User: The target is nucleoid-associated protein DCK95_05025 from Anaerolineae: MARGQKGLMDSENLMGQMREMQEHLKVAQKELEKEEISADVRGGAIKITFTGAQECKSVEIDPELLKTLDAAALEGLMMDVINKGLDRVRKHTMKKLGPISGMGR

The starting design is an antibody Fv: VH: QVQLVQSGAEVKKPGASVKVSCKASGYTFTDSSINWVRQAPGQGLEWIGVIYPYTEFTWLDQKFKDRVTITVDKSTSTAYMELSSLRSEDTAVYYCARDAEDVVGFAYWGQGTLVTVSS VL: EIVLTQSPATLSLSPGERATLSCRASESLGGFGLQILNWFQQKPGQPPKLLIHAGSELQSGVPSRFSGSGSGTDFTLTISSLEPEDFAVYFCQQEFSLPFTFGGGTKVEIK

Computed backbone of the complex, before any changes:
Amino acid sequence: MARGQKGLMDSENLMGQMREMQEHLKVAQKELEKEEISADVRGGAIKITFTGAQECKSVEIDPELLKTLDAAALEGLMMDVINKGLDRVRKHTMKKLGPISGMGR
Amino acid sequence: QVQLVQSGAEVKKPGASVKVSCKASGYTFTDSSINWVRQAPGQGLEWIGVIYPYTEFTWLDQKFKDRVTITVDKSTSTAYMELSSLRSEDTAVYYCARDAEDVVGFAYWGQGTLVTVSS
Amino acid sequence: EIVLTQSPATLSLSPGERATLSCRASESLGGFGLQILNWFQQKPGQPPKLLIHAGSELQSGVPSRFSGSGSGTDFTLTISSLEPEDFAVYFCQQEFSLPFTFGGGTKVEIK
């Protein structure tokens, strides 16, 4: 009797909380997709900007830096700034969504 | 500069309720969650729950779900934690805390609010 | 709920010594290529201070004598050479899944 009634109440509360969580996640994902997350190297001389949806929005390179680089040096700096940017996107996504969604599991 | 400023200390009797405030400044209030953590004298840290101000979604630790209500007032950038049916073991310092901007970790803490429950 | 077990409960050392603090999780804390385990320092009368996030990443403004390592379920905080201000209580904390939880703490005290 009491166990069955408690079990039903717990199940209804869980379903309500899951619905609220799903609604929150939809809103959070939509806001994340609008957010811009940047990374830079060489003191800002190369800057890359991603959205929270992992879309690259811009790449900015100081023209004066370009005068000093060959292709191999530029390729190395670009790899560094892209990976730094993707790392920041991953951390930001985890902050916004991860603990709630269980995405880290 | 991100700051979390909490309401002052409270002395309560068993069976009463307490509502602690946490006023946030230095950032857009709806951009980050607010967590509540308590610490009984000489004891460890105990997480109570979280609120996401934009949606007002909350999640409470199971042990508190029937006694704690966490809310926000977006117009004043203030979070609230209300604990009801107070017992002597609820005597603790209550903290609000926020994650850092780009990391998962509570970098910002309020100064703490001592709640003393005594007969 | 993920249980974090810290050991030892108390670590009695002298300034200049190396401190090694352990935190073991009841479940793996790895996700998105991150170890979602944080370390905090707390001195009497103060709120906790974040030292390490993501298992091993040093928070801005924290001295380099602090380092975090480990993955999955086993994590370590190391203080390479204790300074007088390092005698405090240290907590590990996970934000991998709700509910968030703290370890019981390790008190680092002067011998």
């Amino acid at each position: 009797m009491a166990r069955g009634q408690k079990g039903l109440m717990d199940s209804e509360n869980l379903m309500g909380q899951m619905r609220e969580m799903q609604e929150h996640l939809k809103v959070a994902q939509k806001e994340l997709e609008k957010e811009e997350i940047s990374a830079d190297v060489r003191g800002g001389a190369i800057k890359i900007t991603f959205t929270g949806a992992q879309e690259c929005k811009s790449v900015e390179i100081d023209p004066e830096l370009l005068k000093t680089l060959d292709a191999a040096a530029l390729e190395g700096l670009m790899m560094d700034v892209i990976n730094k940017g993707l790392d920041r996107v991953r951390k930001h996504t985890m902050k916004k969504l991860g603990p709630i969604s269980g995405m880290g599991r | 500069q991100v700051q979390l400023v909490q309401s002052g200390a409270e002395v309560k009797k068993p069976g009463a309720s307490v509502k602690v405030s946490c006023k946030a400044s230095g950032y857009t209030f709806t951009d980050s969650s607010i967590n509540w953590v308590r610490q009984a004298p000489g004891q460890g840290l105990e997480w109570i729950g979280v609120i996401y101000p934009y949606t007002e979604f909350t999640w409470l630790d199971q042990k508190f779900k029937d006694r704690v209500t966490i809310t926000v007032d977006k117009s004043t950038s203030t979070a609230y934690m209300e604990l009801s049916s107070l017992r002597s073991e609820d005597t603790a310092v209550y903290y609000c805390a926020r994650d850092a901007e780009d990391v998962v970790g509570f970098a910002y803490w309020g100064q703490g609010t001592l709640v003393t429950v005594s007969s | 709920e993920i249980v974090l077990t810290q050991s030892p409960a108390t670590l009695s050392l002298s300034p200049g010594e190396r401190a090694t603090l352990s935190c073991r999780a009841s479940e793996s804390l790895g996700g998105f290529g991150l170890q979602i385990l944080n370390w905090f320092q707390q001195k009497p009368g103060q709120p906790p201070k974040l030292l390490i996030h993501a298992g091993s990443e040093l928070q801005s403004g924290v001295p380099s004598r602090f380092s975090g390592s480990g993955s999955g379920t086993d994590f370590t905080l190391t203080i390479s050479s204790l300074e007088p201000e390092d005698f405090a209580v240290y907590f590990c904390q996970q934000e991998f899944s709700l509910p968030f939880t703290f370890g019981g703490g390790t008190k680092v005290e002067i011998k």

How does it sit on the target?

Expert: All structures and binding effects here are computed, not measured. Numbering is sequential along each chain. Binder residues carry HC (heavy chain) or LC (light chain), and unprefixed residues are the target's.

The Fv spans two helical stretches. On one, HC Y52, HC T55 and HC F57 surround target H24, while HC Y54 rests against V27 and E31. On the other, the HC CDR3 backbone hydrogen-bonds to K95, HC D102 forms a salt bridge with R88, and LC F32, LC L34 and LC I36 cover M94. Further along, LC CDR3 meets P99, I100 and R105.

User: For the first trial, classify HC D31R as affinity-enhancing, affinity-reducing or neutral.

Expert: Strongly affinity-enhancing in the prediction, so it becomes the baseline. HC D31 has no steady target contact, and the arginine only grazes K96. Elsewhere, HC E101 gains a backbone hydrogen bond to H92, HC D102 packs against R88, and HC R98 no longer sits near the like-charged K95. The benefit may be indirect, since the arginine's own contact explains little.

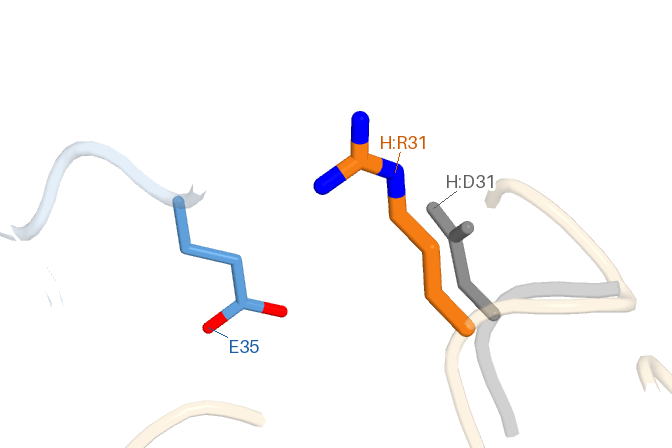
HC D31R beside target E35, with the old side chain gray, the new one orange and the target blue. Each close-up shows one of several predicted models, with close polar atoms joined by dashes; only those that persist from model to model count as bonds in the text.

User: Would you keep LC S97N or drop it?

Expert: Drop it; predicted binding suffers. The serine just brushes P99, whereas the asparagine hydrogen-bonds to R105. Meanwhile, LC E27 loses its salt bridge to R105 and HC F57 loses contact with I100, although HC R31 gains a salt bridge to E35. These mixed changes reveal no single cause.

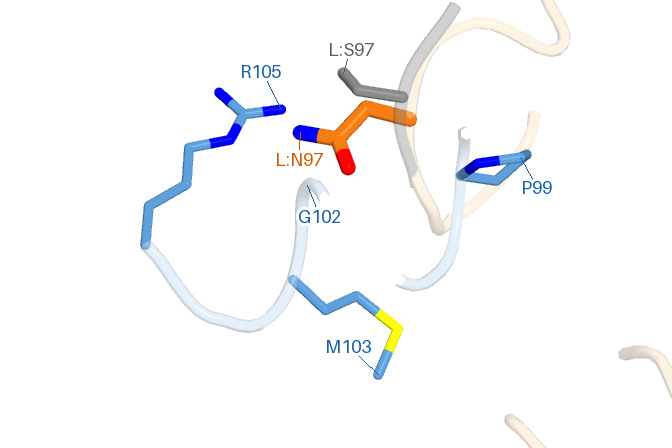
LC S97N with target P99, G102, M103 and R105.

User: How does HC F57W/LC E95D look for binding?

Expert: Poor; modelled binding deteriorates sharply. The tryptophan meets E20, M21, H24 and I100 just as the phenylalanine does, and either acid at LC 95 only skims P99. HC V104 loses its packing against K91, and LC L34 against R90. The larger ring may shift the fit, but neither substitution is tested alone.

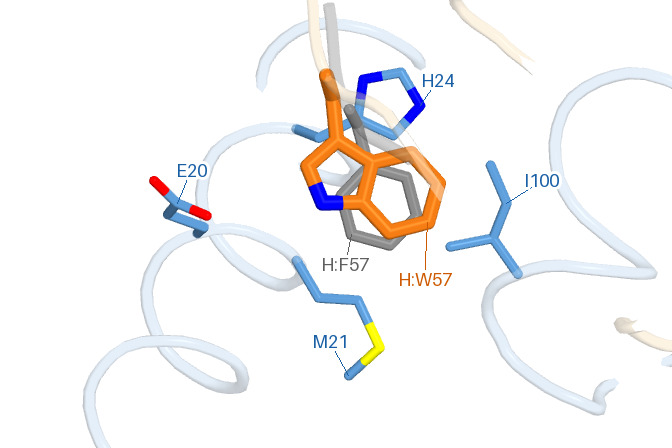
HC F57W with target E20, M21, H24 and I100.

User: Does HC Y52H improve binding to the target?

Expert: No, it makes predicted binding much worse. The tyrosine lies against H24 and I100, while the histidine variant has no reliable modelled placement. A smaller, more polar ring may fail to span those two residues.

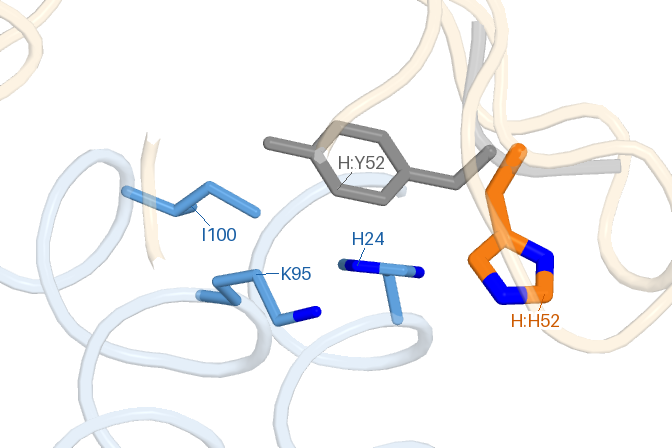
HC Y52H laid onto the baseline's pose, with target H24, K95 and I100.

User: Describe the change in predicted affinity resulting from HC Y52I.

Expert: Predicted affinity falls steeply. Again the complex is too uncertain to assign new contacts. Isoleucine is hydrophobic but branched and short, so the two substitutions together suggest that packing against H24 and I100 benefits from tyrosine's broad ring and reach.

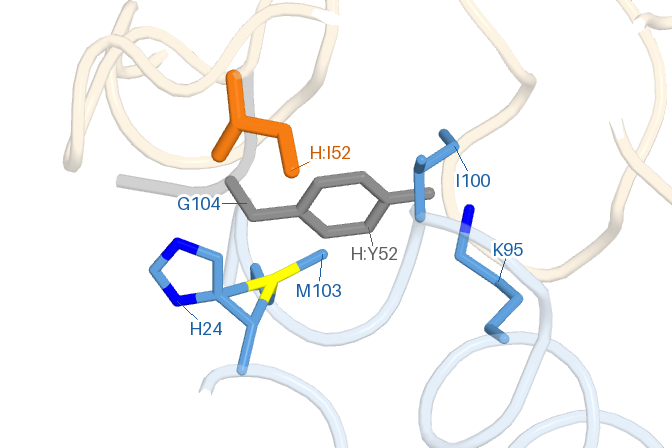
HC Y52I with target H24, K95, I100, M103 and G104.

User: Does HC F57I reduce the binder's affinity?

Expert: Yes, a large reduction is predicted. The phenylalanine touches E20, M21, H24 and I100, linking both helical stretches, whereas isoleucine yields no trustworthy binding arrangement. A flat ring probably covers this patch in a way that a compact aliphatic side chain cannot.

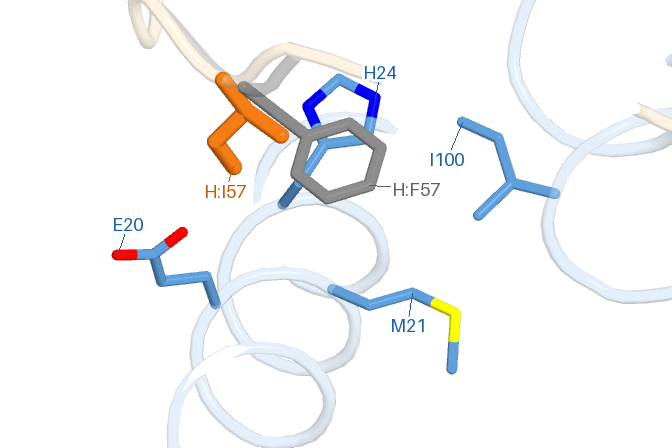
HC F57I superimposed on the baseline's pose, with target E20, M21, H24 and I100.

User: How would you classify the effect of LC F32V on affinity?

Expert: Strongly affinity-reducing, as computed. LC F32 packs against M103 and G104 in the baseline and makes a backbone hydrogen bond with R90. Valine holds no lasting contact, and HC CDR3 also loses interactions with R88, K91 and H92. The ring's reach may help steady the wider interface.

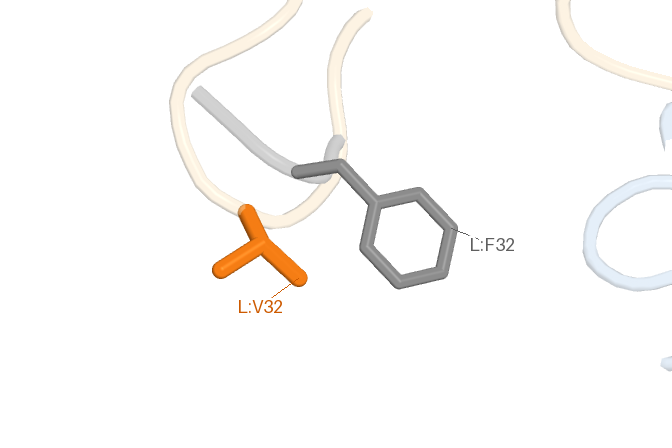
LC F32V with the old binder laid onto the new pose and no target residue close enough to draw.

User: Is LC H53E one to keep or drop?

Expert: Drop it; binding is expected to suffer. This framework histidine only grazes K91, and glutamate forms a salt bridge with it. However, among other shifts, HC V104 loses its packing against K95 and LC L34 against R90. The longer acid may gain its charge pair at the expense of the surrounding fit.

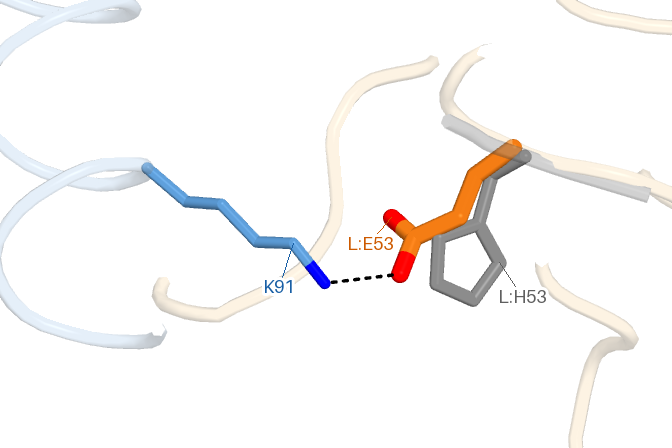
LC H53E with target K91.

User: How does HC D102T/LC S97R look?

Expert: Poor, with predicted binding far weaker. HC D102 packs and pairs its charge with R88 and hydrogen-bonds to H92, while threonine merely brushes H92 and K95. At LC 97, arginine replaces a faint P99 contact with packing against R105, bringing positive charges together. HC E101 also loses its backbone bond to K95. Both lost attraction and added repulsion are plausible costs, but their shares are unknown.

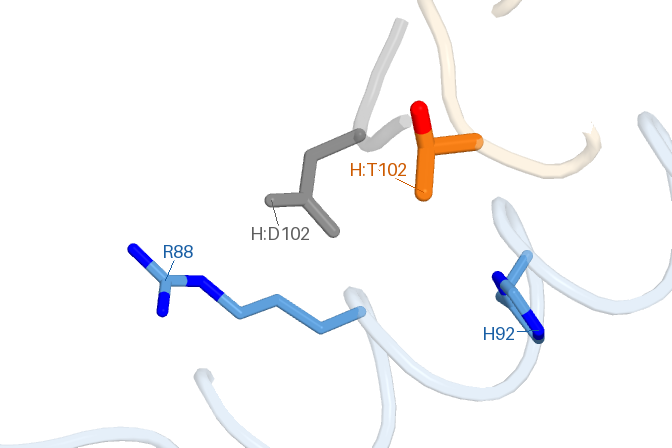
HC D102T with target R88 and H92.

User: Does LC E27D improve binding?

Expert: No, it is predicted to be roughly neutral, so the baseline stays. The glutamate forms a salt bridge with R105, and the shorter aspartate has no steady partner. That bridge seems to contribute little, perhaps because R105 sits in a loop at the target's very end.

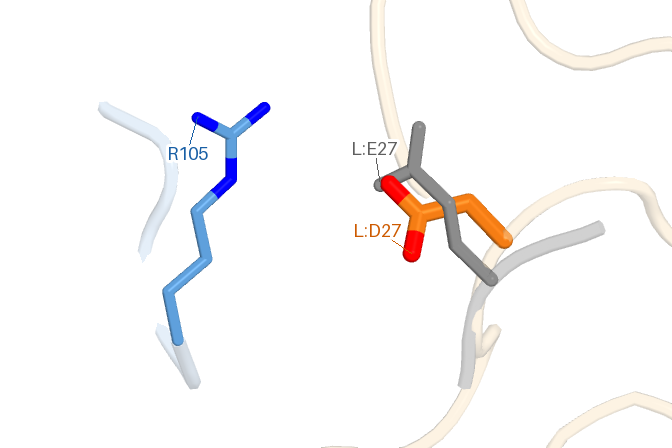
LC E27D with target R105.

User: Describe what HC A100G does to predicted affinity.

Expert: Predicted affinity rises, and the substitution joins HC D31R in the baseline. Alanine and glycine both make the backbone hydrogen bond to K95. Elsewhere, HC V104 gains packing against M94, and LC F32 trades G104 for T93. Removing the methyl group may let the loop settle more comfortably against the helix.

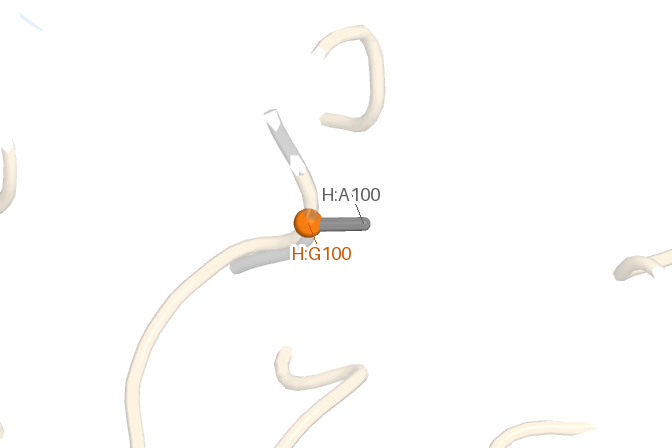
HC A100G, with no target residue near enough to be drawn.

User: Does HC D102V reduce affinity for the target?

Expert: Yes, it reduces modelled affinity. Valine still rests against R88 but cannot make aspartate's salt bridge to it or hydrogen bond to H92. LC F32 gains a backbone bond with R90, apparently too little to compensate. Packing alone seems insufficient at HC 102.

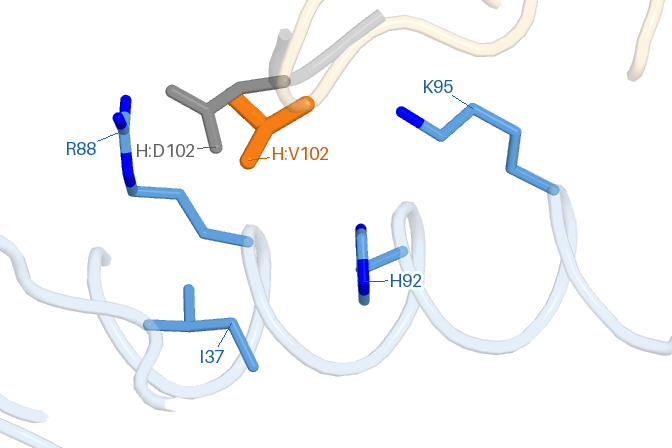
HC D102V with target I37, R88, H92 and K95.

User: Classify HC F57Y/HC E101V as enhancing, reducing or neutral.

Expert: Affinity-reducing, by a large predicted margin. In the baseline, HC F57 covers the patch around M21 and H24, and HC E101 makes backbone hydrogen bonds to H92 and K95. The variant cannot be placed with confidence. The added hydroxyl might fit poorly, or the branched valine might distort the loop, but this trial cannot separate them.

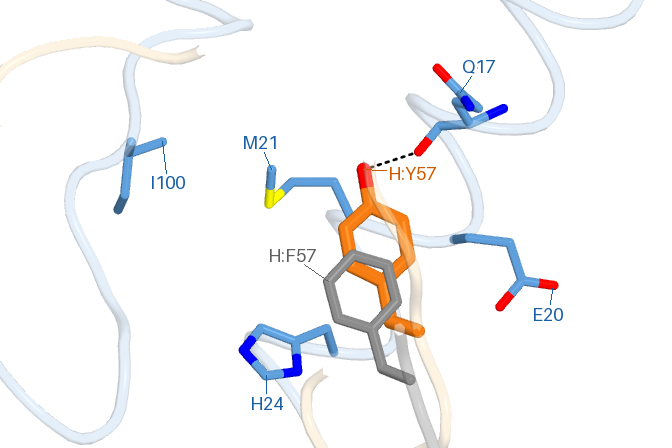
HC F57Y with target Q17, E20, M21, H24 and I100.

User: Would you keep LC H53D or drop it?

Expert: Either way; predicted binding hardly shifts, and the baseline retains histidine. Aspartate turns a glancing K91 contact into a salt bridge, while LC F32 gains packing against M94 and LC L34 loses it. Both acids tried here reach K91, yet neither improves the design.

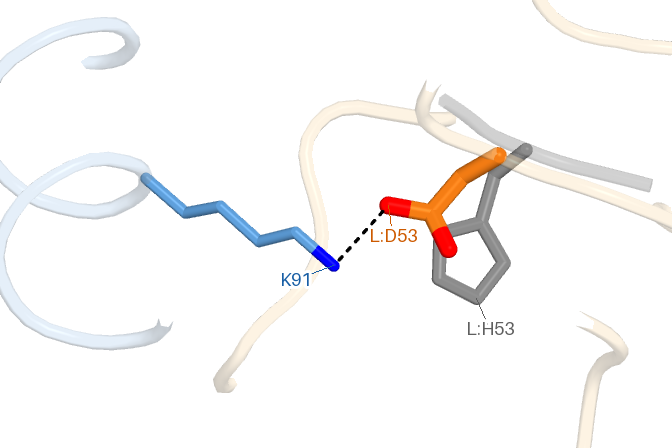
LC H53D with target K91.

User: How does LC G31Q/LC F96A look for binding?

Expert: Promising: predicted binding improves, and both substitutions enter the baseline. Where glycine only skims G104, glutamine packs against M94 and hydrogen-bonds to the G98 backbone. At LC 96, alanine gives up the ring's packing against R105 and lightly touches M94, G98, P99 and G102. HC W59 gains contact with M103 and LC S28 a backbone bond with R105, while HC Y52 and LC L98 lose I100. Removing the ring may make room for the glutamine, though neither substitution can take the credit alone.

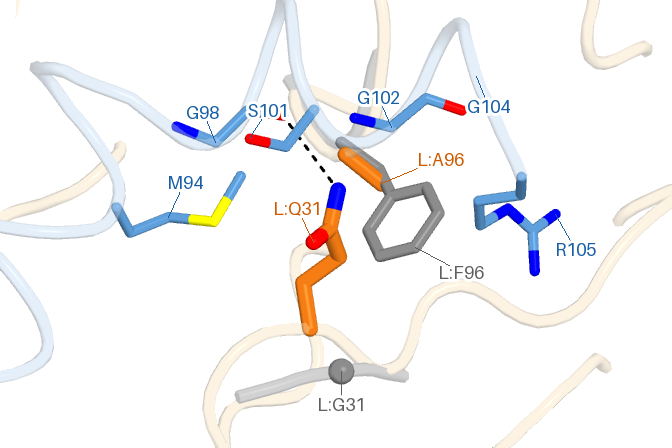
LC G31Q/LC F96A with target M94, G98, S101, G102, G104 and R105.

User: Which design is best overall?

Expert: The one carrying HC D31R/HC A100G/LC G31Q/LC F96A, predicted to bind far better than the start: VH: QVQLVQSGAEVKKPGASVKVSCKASGYTFTRSSINWVRQAPGQGLEWIGVIYPYTEFTWLDQKFKDRVTITVDKSTSTAYMELSSLRSEDTAVYYCARDGEDVVGFAYWGQGTLVTVSS VL: EIVLTQSPATLSLSPGERATLSCRASESLGQFGLQILNWFQQKPGQPPKLLIHAGSELQSGVPSRFSGSGSGTDFTLTISSLEPEDFAVYFCQQEASLPFTFGGGTKVEIK

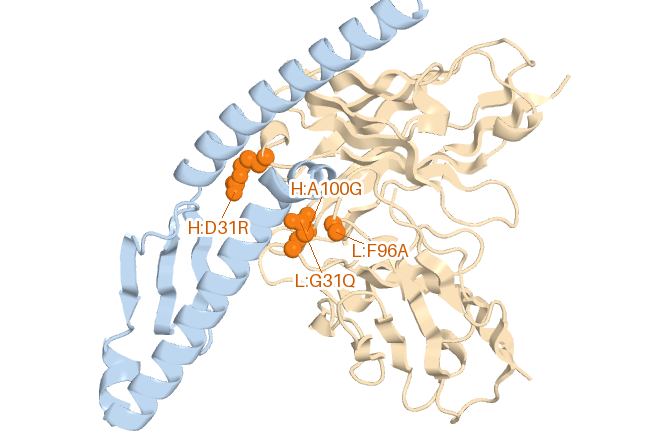
The whole final complex, with the target pale blue, the binder pale orange and side chains that differ from the start as orange spheres.

User: What does this target want from a binder?

Expert: Around target H24, the predictions favor tyrosine at HC 52 and phenylalanine at HC 57. Along the basic helix, they favor aspartate at HC 102 for R88 and H92, and glycine at HC 100 in a loop whose backbone holds K95. Around M94, they favor nonpolar packing that includes LC F32, with glutamine at LC 31 alongside alanine at LC 96. Arginine is preferred to aspartate at HC 31, despite little direct contact.

They argue against shrinking the aromatics at HC 52, HC 57 or LC 32, removing the charge at HC 102, or putting asparagine at LC 97. An added salt bridge or hydrogen bond does not by itself promise better predicted binding, so judge it together with the packing around it.